# Designing a minibinder against a DUF3310 domain-containing protein

Target, a DUF3310 domain-containing protein from Caudoviricetes: MTDHDAVNHPRHYTSHPSGVECLQITRLLSFDAGNAVKYVWRTDLKNGLEDLDKARFYLADHLREIGQYATMPTRAIVLLDLVARAEVELHGRGHYRPRFFRAMVLGDTAAAHLIVNTHLEEIQP

Starting minibinder, 65 residues: EVRRVRADPPPPFNLFFDPDDPIDRLYAKRLELYYVIDDDGERVYIYARSAEQAERFYRYWKRAQ

The two are predicted to dock like this:
């Protein structure tokens, strides 16, 4: 039996190869930036397009309401960098996922939005 | 069209809110609860930072239907 509630630590948020859990990052971020991270994070073979579209929505909302950059606390930067490095190992440097997480390390919401939107447009002609 | 909900417990239905998702539960503490009256006259409840954001969430949800 787990110590603290598998409902609060679901596998799709806690099993990333980096060892980082999604909540460790999202708790440090604003609502829009955090949800963008959440939806790219949980992209899988099922509902992946729907999740990426939601991530795009939150990134666009951030750009409209806040601006080109998101505030990134040092701890979020460190954790996102670990995630991005693991993503490069999994998918290669050119894949949209590691590129997205690297953009978020810099707090570059405009770059993150472009990366996600370009990928969605490539797979939804 | 969009109205802020006062400090009653959230209704069972909340657009873009999954009570089983710990990230959604965390963010709900930082947001306000709004409702939008849909085309059928029913209330659609939405956690958002502002009424404008709630309206954008509602429009996104309608297109995804």
């Amino acid at each position: 039996m787990t110590d603290h509630d598998a409902v609060n630590h679901p596998r799709h948020y806690t099993s990333h190869p980096s060892g980082v859990e999604c909540l460790q990052i999202t708790r440090l971020l604003s609502f829009d930036a955090g949800n963008a991270v959440k939806y790219v994070w949980r992209t899988d073979l099922k509902n992946g397009l729907e999740d990426l579209d939601k991530a795009r929505f939150y990134l666009a909302d951030h750009l409209r309401e806040i601006g080109q950059y998101a505030t990134m606390p040092t701890r979020a930067i460190v954790l996102l960098d670990l995630v991005a490095r693991a993503e490069v190992e999994l998918h290669g440097r050119g894949h949209y996922r590691p590129r997205f997480f690297r953009a978020m390390v810099l707090g570059d919401t405009a770059a993150a939005h472009l990366i996600v939107n370009t990928h969605l447009e490539e797979i939804q002609p | 069209e969009v109205r802020r909900v006062r400090a009653d417990p959230p209704p069972p239905f909340n657009l873009f809110f999954d009570p089983d998702d710990p990230i959604d539960r965390l963010y709900a503490k930082r947001l306000e609860l709004y409702y939008v009256i849909d085309d059928d006259g029913e209330r659609v409840y939405i956690y958002a930072r502002s009424a404008e954001q709630a309206e954008r969430f509602y429009r996104y949800w309608k297109r995804a239907q």

The target site is mostly helical. One stretch includes L23, T26, R27, F31, D32 and K38, while another carries the aromatic F57 and Y58 among charged residues such as D53, D61, R64 and E65.

All structures and effects on binding described here come from computation, and none was measured. Each candidate is made from the running best, initially the starting design, and compared with it.

## Candidate 1

Q: The starting design has no reliable pose on the target, so its contacts are unknown. What does Y27T/R56H/Y60L do, replacing a tyrosine in binder helix 1 and an arginine and a tyrosine in helix 2?

A: Computed binding goes down. This candidate cannot be placed reliably either, so contacts offer no explanation.

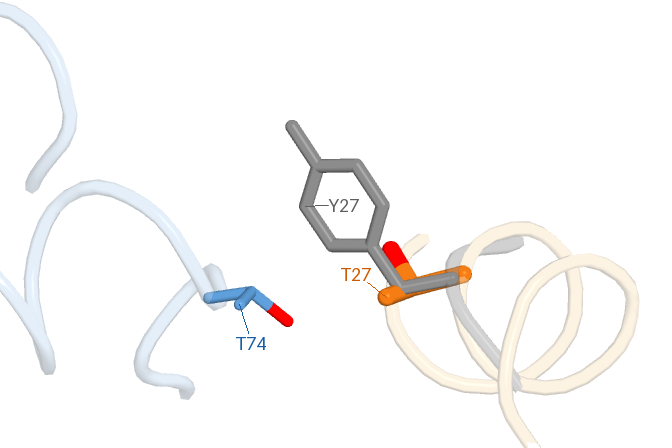
Y27T near target T74 with the designs superimposed, showing the old side chain in gray, the new in orange and the target in blue. The close-ups each come from a single predicted structure, whose polar contacts are dashed; the discussion ignores those that don't recur across predictions.

## Candidate 2

Q: I23W/R49E puts a bulky ring in binder helix 1 and reverses a loop charge. Neither old residue has known contacts. What follows?

A: The pair is predicted to impair binding. The pose remains uncertain, and neither change can be singled out.

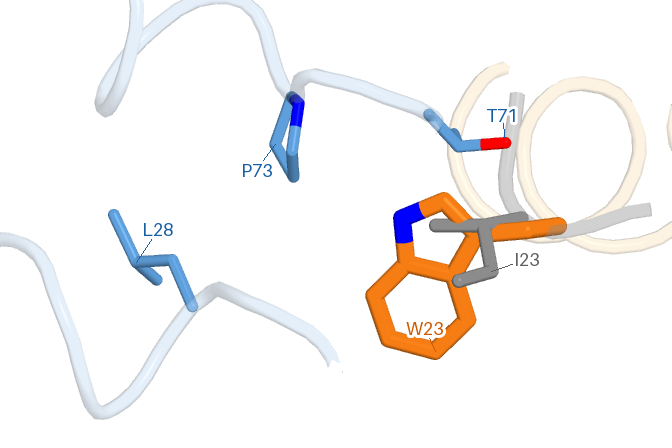
I23W near target L28, T71 and P73, with the designs superimposed.

## Candidate 3

Q: Y27R alone trades the helix 1 tyrosine, whose partners are unknown, for a positive charge. How does it fare?

A: It comes out behind in the prediction. With no trustworthy pose for either design, the cause is unclear.

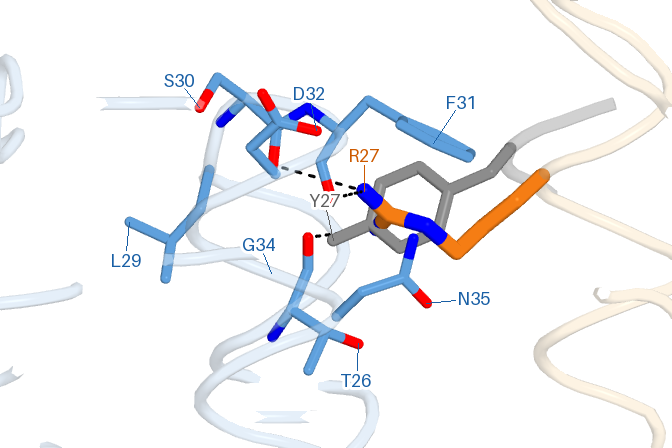
Y27R beside target T26, F31, D32, G34 and N35.

## Candidate 4

Q: I23E/L31F/E52Q adds an acid to binder helix 1, puts a ring in a loop and removes an acid from helix 2, all without known prior contacts. What happens?

A: The result is a predicted loss, still without a settled pose. The starting design remains the running best.

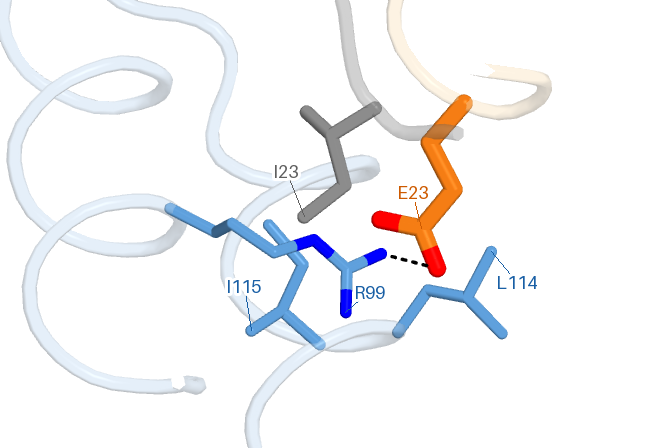
I23E near target R99, L114 and I115, with the designs superimposed.

## Candidate 5

Q: I23T replaces the helix 1 isoleucine, which has no assigned contacts, with a smaller, polar residue. What is the effect?

A: Computed binding goes up, and I23T is carried forward. The binder now takes a defined pose, in which its T23 hydrogen-bonds to target T26 and rests against target T26 and K38. Threonine keeps isoleucine's branched shape while adding a hydroxyl, which probably suits this polar spot.

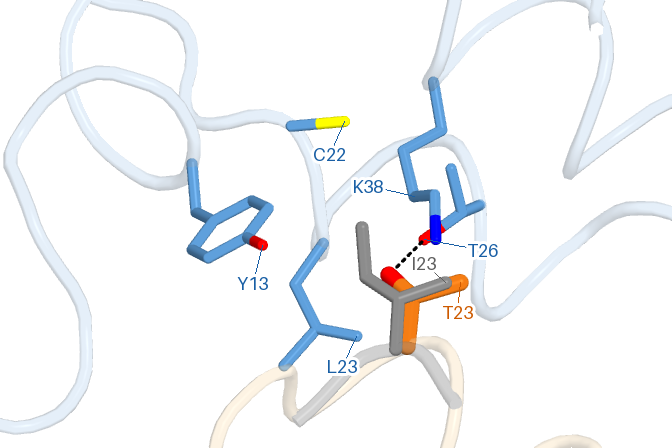
I23T among target Y13, C22, L23, T26 and K38.

## Candidate 6

Q: Binder Y27 hydrogen-bonds to the backbone of target T26 and lies against target T26, F31, G34 and N35. In helix 2, binder Y60 hydrogen-bonds to target D53 and touches target F57, while binder A64 has no steady partner. What does Y27H/Y60F/A64N do?

A: Computed binding drops sharply, and the pose becomes uncertain. Losing either tyrosine's interactions could be responsible, but the changes are not separated.

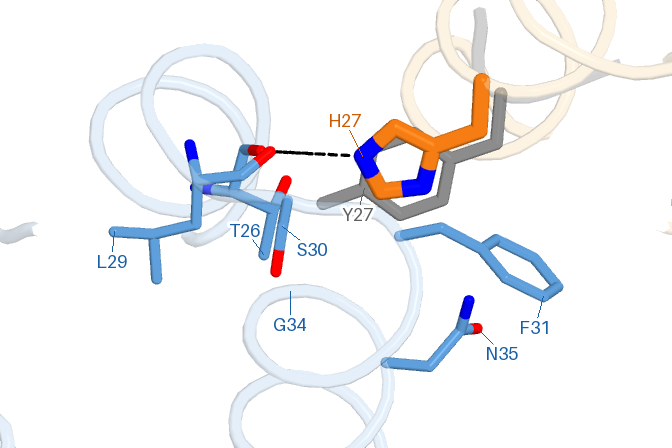
Y27H beside target T26, F31, G34 and N35.

## Candidate 7

Q: Binder R56, in helix 2, forms salt bridges with target D61 and E65 and leans on the like-charged target R64. How does R56K compare?

A: It brings a large predicted loss and leaves no dependable pose. Lysine keeps the charge, so arginine's longer reach and broad hydrogen-bonding tip probably matter for engaging these acids.

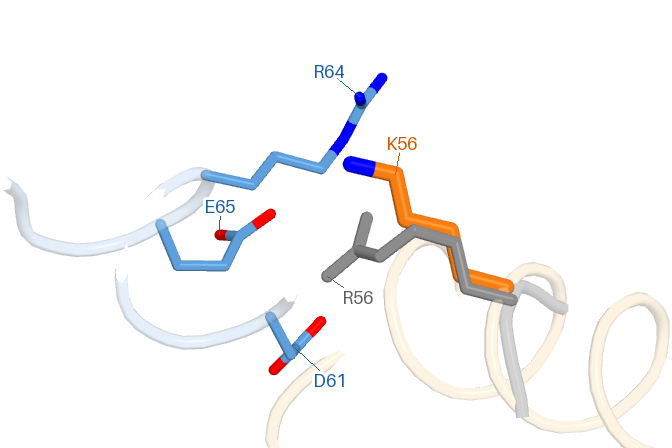
R56K near target D61, R64 and E65, with the designs superimposed.

## Candidate 8

Q: Binder D24, in helix 1, makes a salt bridge with target K38, and binder loop residue L31 sits against target F31. What comes of D24M/L31V?

A: The candidate comes out far behind in the prediction and cannot be placed reliably. Methionine cannot form the salt bridge, a plausible cause, though the shorter valine may contribute.

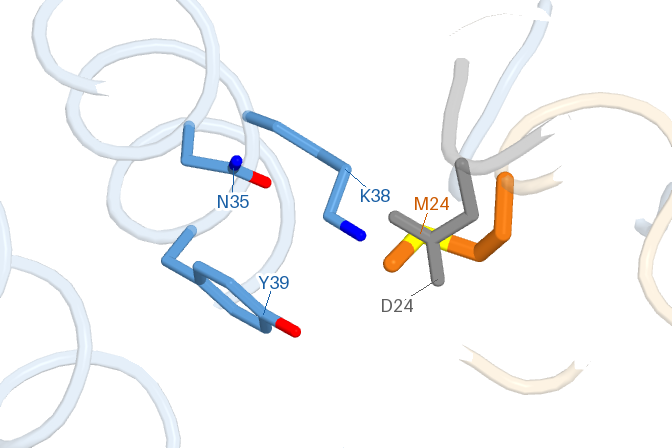
D24M near target N35, K38 and Y39, with the designs superimposed.

## Candidate 9

Q: Binder R30, in helix 1, hydrogen-bonds to the target backbone at R27 and L29. In helix 2, binder F57 nestles against target F31, F57 and Y58, and binder Y60 bonds to target D53. What does R30N/F57M/Y60F do?

A: It is predicted to impair binding severely, with no clear pose remaining. Asparagine may be too short to reach the backbone, and Y60F removes a bonding hydroxyl, but no single change can be blamed.

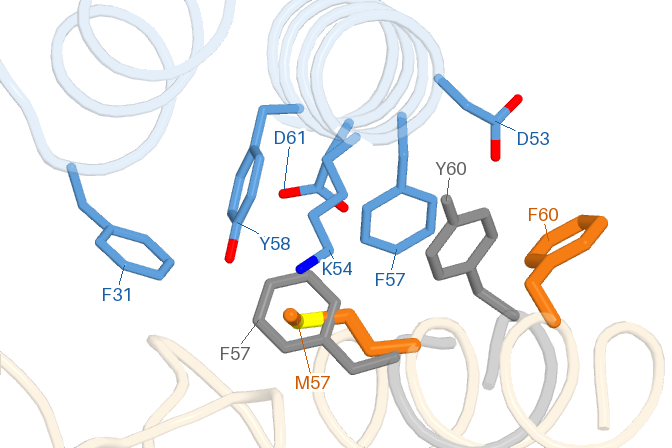
Y60F and F57M near target F31, D53, F57 and Y58, with the designs superimposed.

## Candidate 10

Q: In the binder's loops, F16 grazes target Y58 and L31 contacts target F31. Binder R56 pairs with target D61 and E65. How does F16M/L31V/R56Q fare?

A: Computed binding falls steeply, and the pose is no longer dependable. Neutral glutamine cannot keep the salt bridges, which fits the sensitivity seen with R56K, although the loop changes may also count.

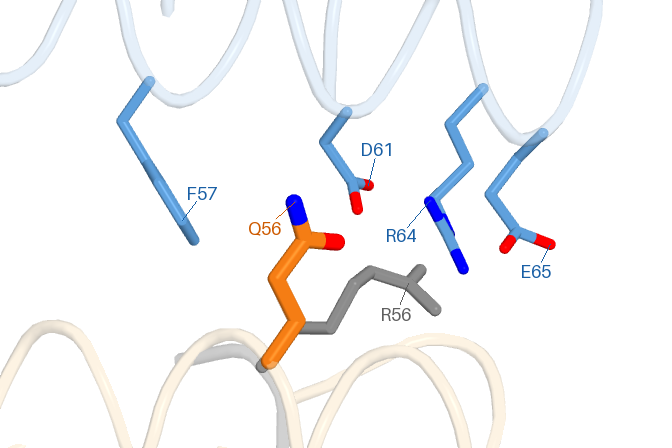
R56Q near target F57, D61, R64 and E65, with the designs superimposed.

## Candidate 11

Q: Binder L15, in a loop, and E55, in helix 2, have no steady target contacts. Binder F57 meets target F31, F57 and Y58. What follows from L15P/E55R/F57M?

A: A large predicted gain follows, and all three changes enter the running best. Binder M57 meets the same aromatic residues, while P15 and R55 have no lasting partners. Elsewhere, binder Q53 gains a hydrogen bond to target D32, and binder Y60 gains one to the backbone of target K54.

Flexible methionine may let helix 2 settle better against the rings, or the other changes may act through the binder's shape or charge. F57M also appeared in candidate 9, so it does not guarantee a gain, and the credit belongs to the set.

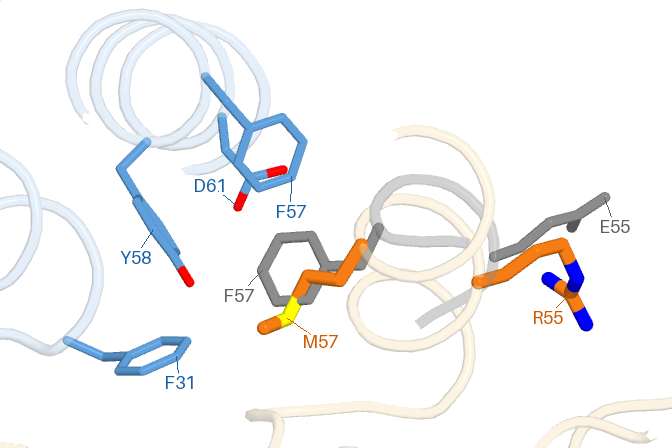
F57M and E55R with target F31, F57, Y58 and D61.

## Candidate 12

Q: Binder Y27 lies against target T26, F31, G34 and N35, binder M57 meets the target's aromatic cluster, and binder loop residue R49 has no steady partner. What does Y27E/R49H/M57F do?

A: Computed binding goes far down, and no reliable pose survives. Phenylalanine at binder position 57 allowed a defined pose earlier, so replacing the Y27 ring with an acid is the likelier, though unproven, cause.

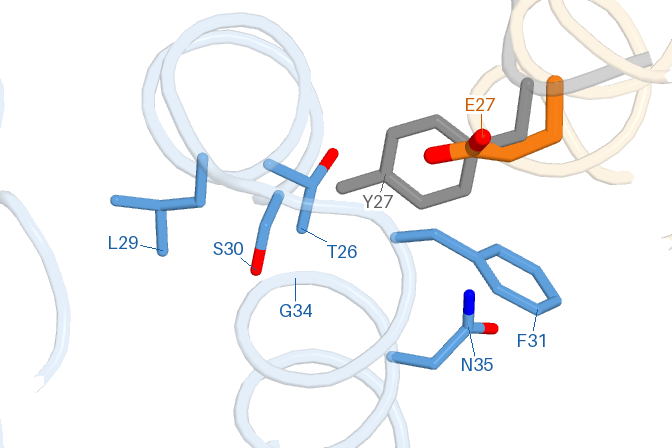
Y27E beside target T26, F31, G34 and N35.

## Candidate 13

Q: In helix 1, binder P22 touches target L23 and binder D24 pairs with target K38. Binder R56 bridges target D61 and E65. What is the effect of P22I/D24E/R56E?

A: The predicted loss is large, and the binder's placement becomes uncertain. R56E would set an acid against the target's acids, making repulsion a likely contributor alongside any cost of the helix 1 changes.

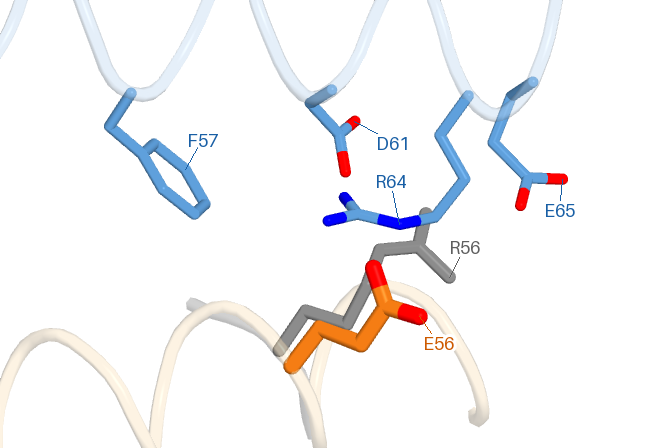
R56E near target F57, D61, R64 and E65, with the designs superimposed.

## Candidate 14

Q: F16Y adds a hydroxyl to a binder loop residue that only brushes target Y58. What happens?

A: It comes out far behind in the prediction, without a credible pose. So faint a contact does not explain this. The hydroxyl might disturb the binder's own packing.

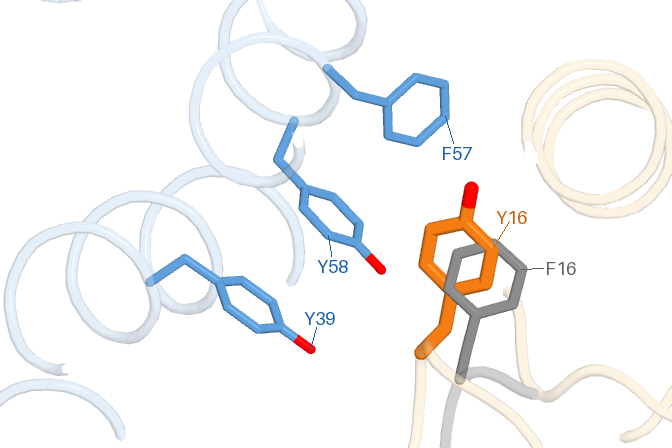
F16Y near target Y39, F57 and Y58, with the designs superimposed.

## Candidate 15

Q: Binder Y27 bonds to the backbone of target T26 and covers target F31, G34 and N35. How does Y27T fare on its own?

A: It is predicted to impair binding greatly, and the pose is left undefined. Threonine has a hydroxyl too, but probably can neither reach the same backbone nor fill the ring's space.

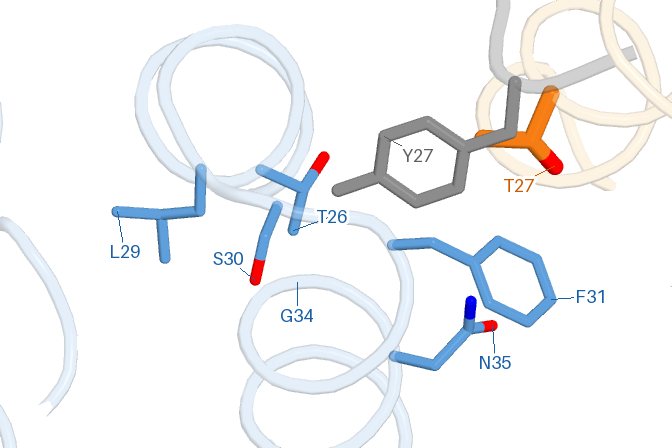
Y27T beside target T26, F31, G34 and N35.

## Candidate 16

Q: Neither V36, in binder strand 1, nor A64, in binder helix 2, steadily contacts the target. What does V36A/A64R do?

A: The pair is predicted to improve binding, and both changes are kept. Binder R64 forms a salt bridge with target D53 despite the nearby positive charge of target R56, while binder A36 has no steady partner. The bridge is the likely reason, although A64R is not tested alone.

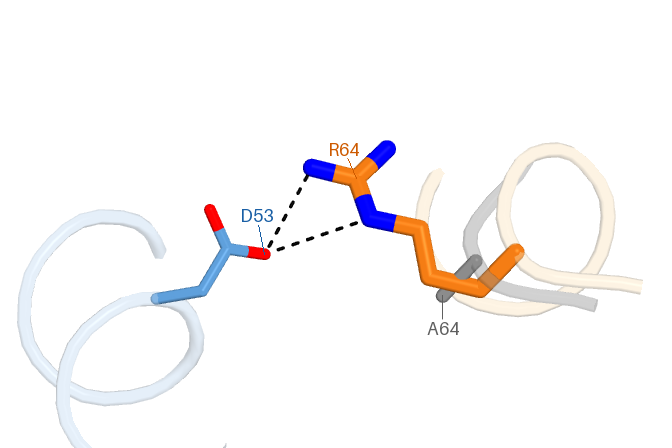
A64R with target D53.

## Candidate 17

Q: Binder Y27 offers its hydroxyl to the backbone of target T26 and its ring to the surrounding surface, while binder L31 rests on target F31. What comes of Y27F/L31S?

A: Computed binding is about unchanged, and the running best stays. Binder F27 keeps the ring's contacts without the hydrogen bond, and binder S31 only skims target F31. Binder R49 now touches target F31 and binder R56 touches target F57, while binder R30 loses its bond to the backbone of target L29. The ring seems to matter more than the hydroxyl, though the new contacts may offset some loss.

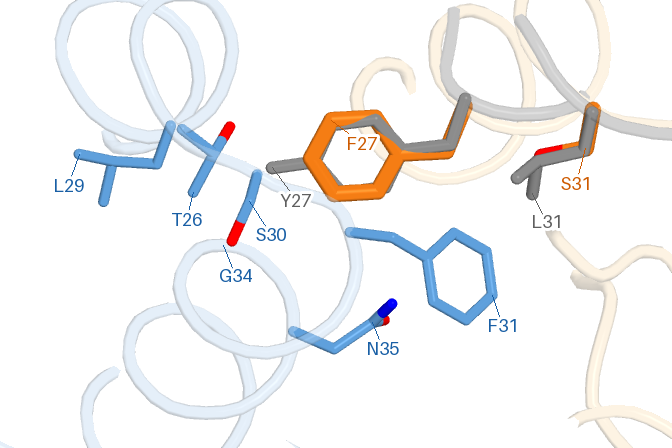
Y27F and L31S with target T26, L29, F31, G34 and N35.

## Candidate 18

Q: K29E reverses the charge of a binder helix 1 residue with no steady target contact. What is the effect?

A: The prediction is essentially level, and the change is not kept. Binder E29 also lacks a target partner, which probably explains why its charge matters little.

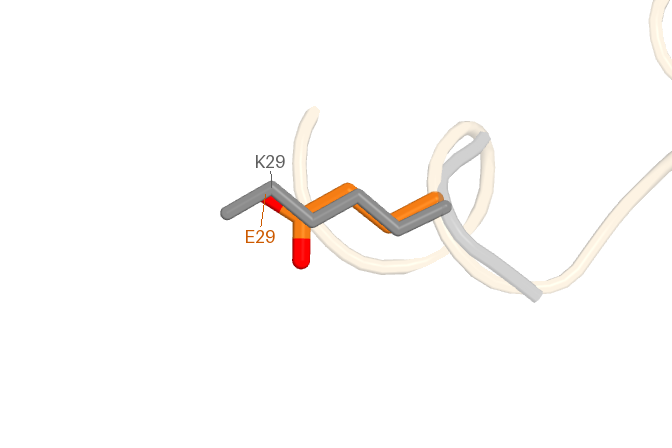
K29E, with no target residue close enough to be drawn.

## The overall best design

Candidate 16 is the overall best. It carries L15P/I23T/V36A/E55R/F57M/A64R, has a confidently modelled interface and comes out far ahead of the start in the prediction.

Its sequence: EVRRVRADPPPPFNPFFDPDDPTDRLYAKRLELYYAIDDDGERVYIYARSAEQARRMYRYWKRRQ

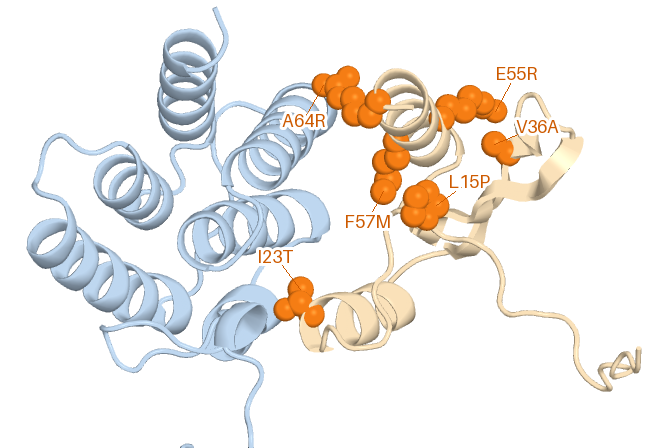
The whole final complex, with the target pale blue, the binder pale orange and side chains that differ from the start as orange spheres.

## What this target wants from a binder

In binder helix 1, the predictions favor a small hydrogen-bonding threonine at 23, facing target T26 and K38, and a tyrosine or phenylalanine ring at 27, over target F31, G34 and N35. Binder D24 and loop residue D21 pair with target K38, while binder R30 reaches the target backbone, although none of these is tested alone.

In helix 2, they favor arginine specifically at 56, facing target D61 and E65. The best design also places binder M57 against target F31, F57 and Y58, binder Q53 within bonding reach of target D32 and D61, and binder Y60 and R64 at target D53. Support for these comes from modelled contacts and, except for Q53, combined changes.

The clearest things to avoid are Y27T, R56K and F16Y, each a large predicted loss by itself. Charged residues at binder position 27, neutral or acidic ones at 56, and replacements of D24 or Y60 also appear only in candidates that fall behind in the prediction. Binder position 29 looks freer to vary.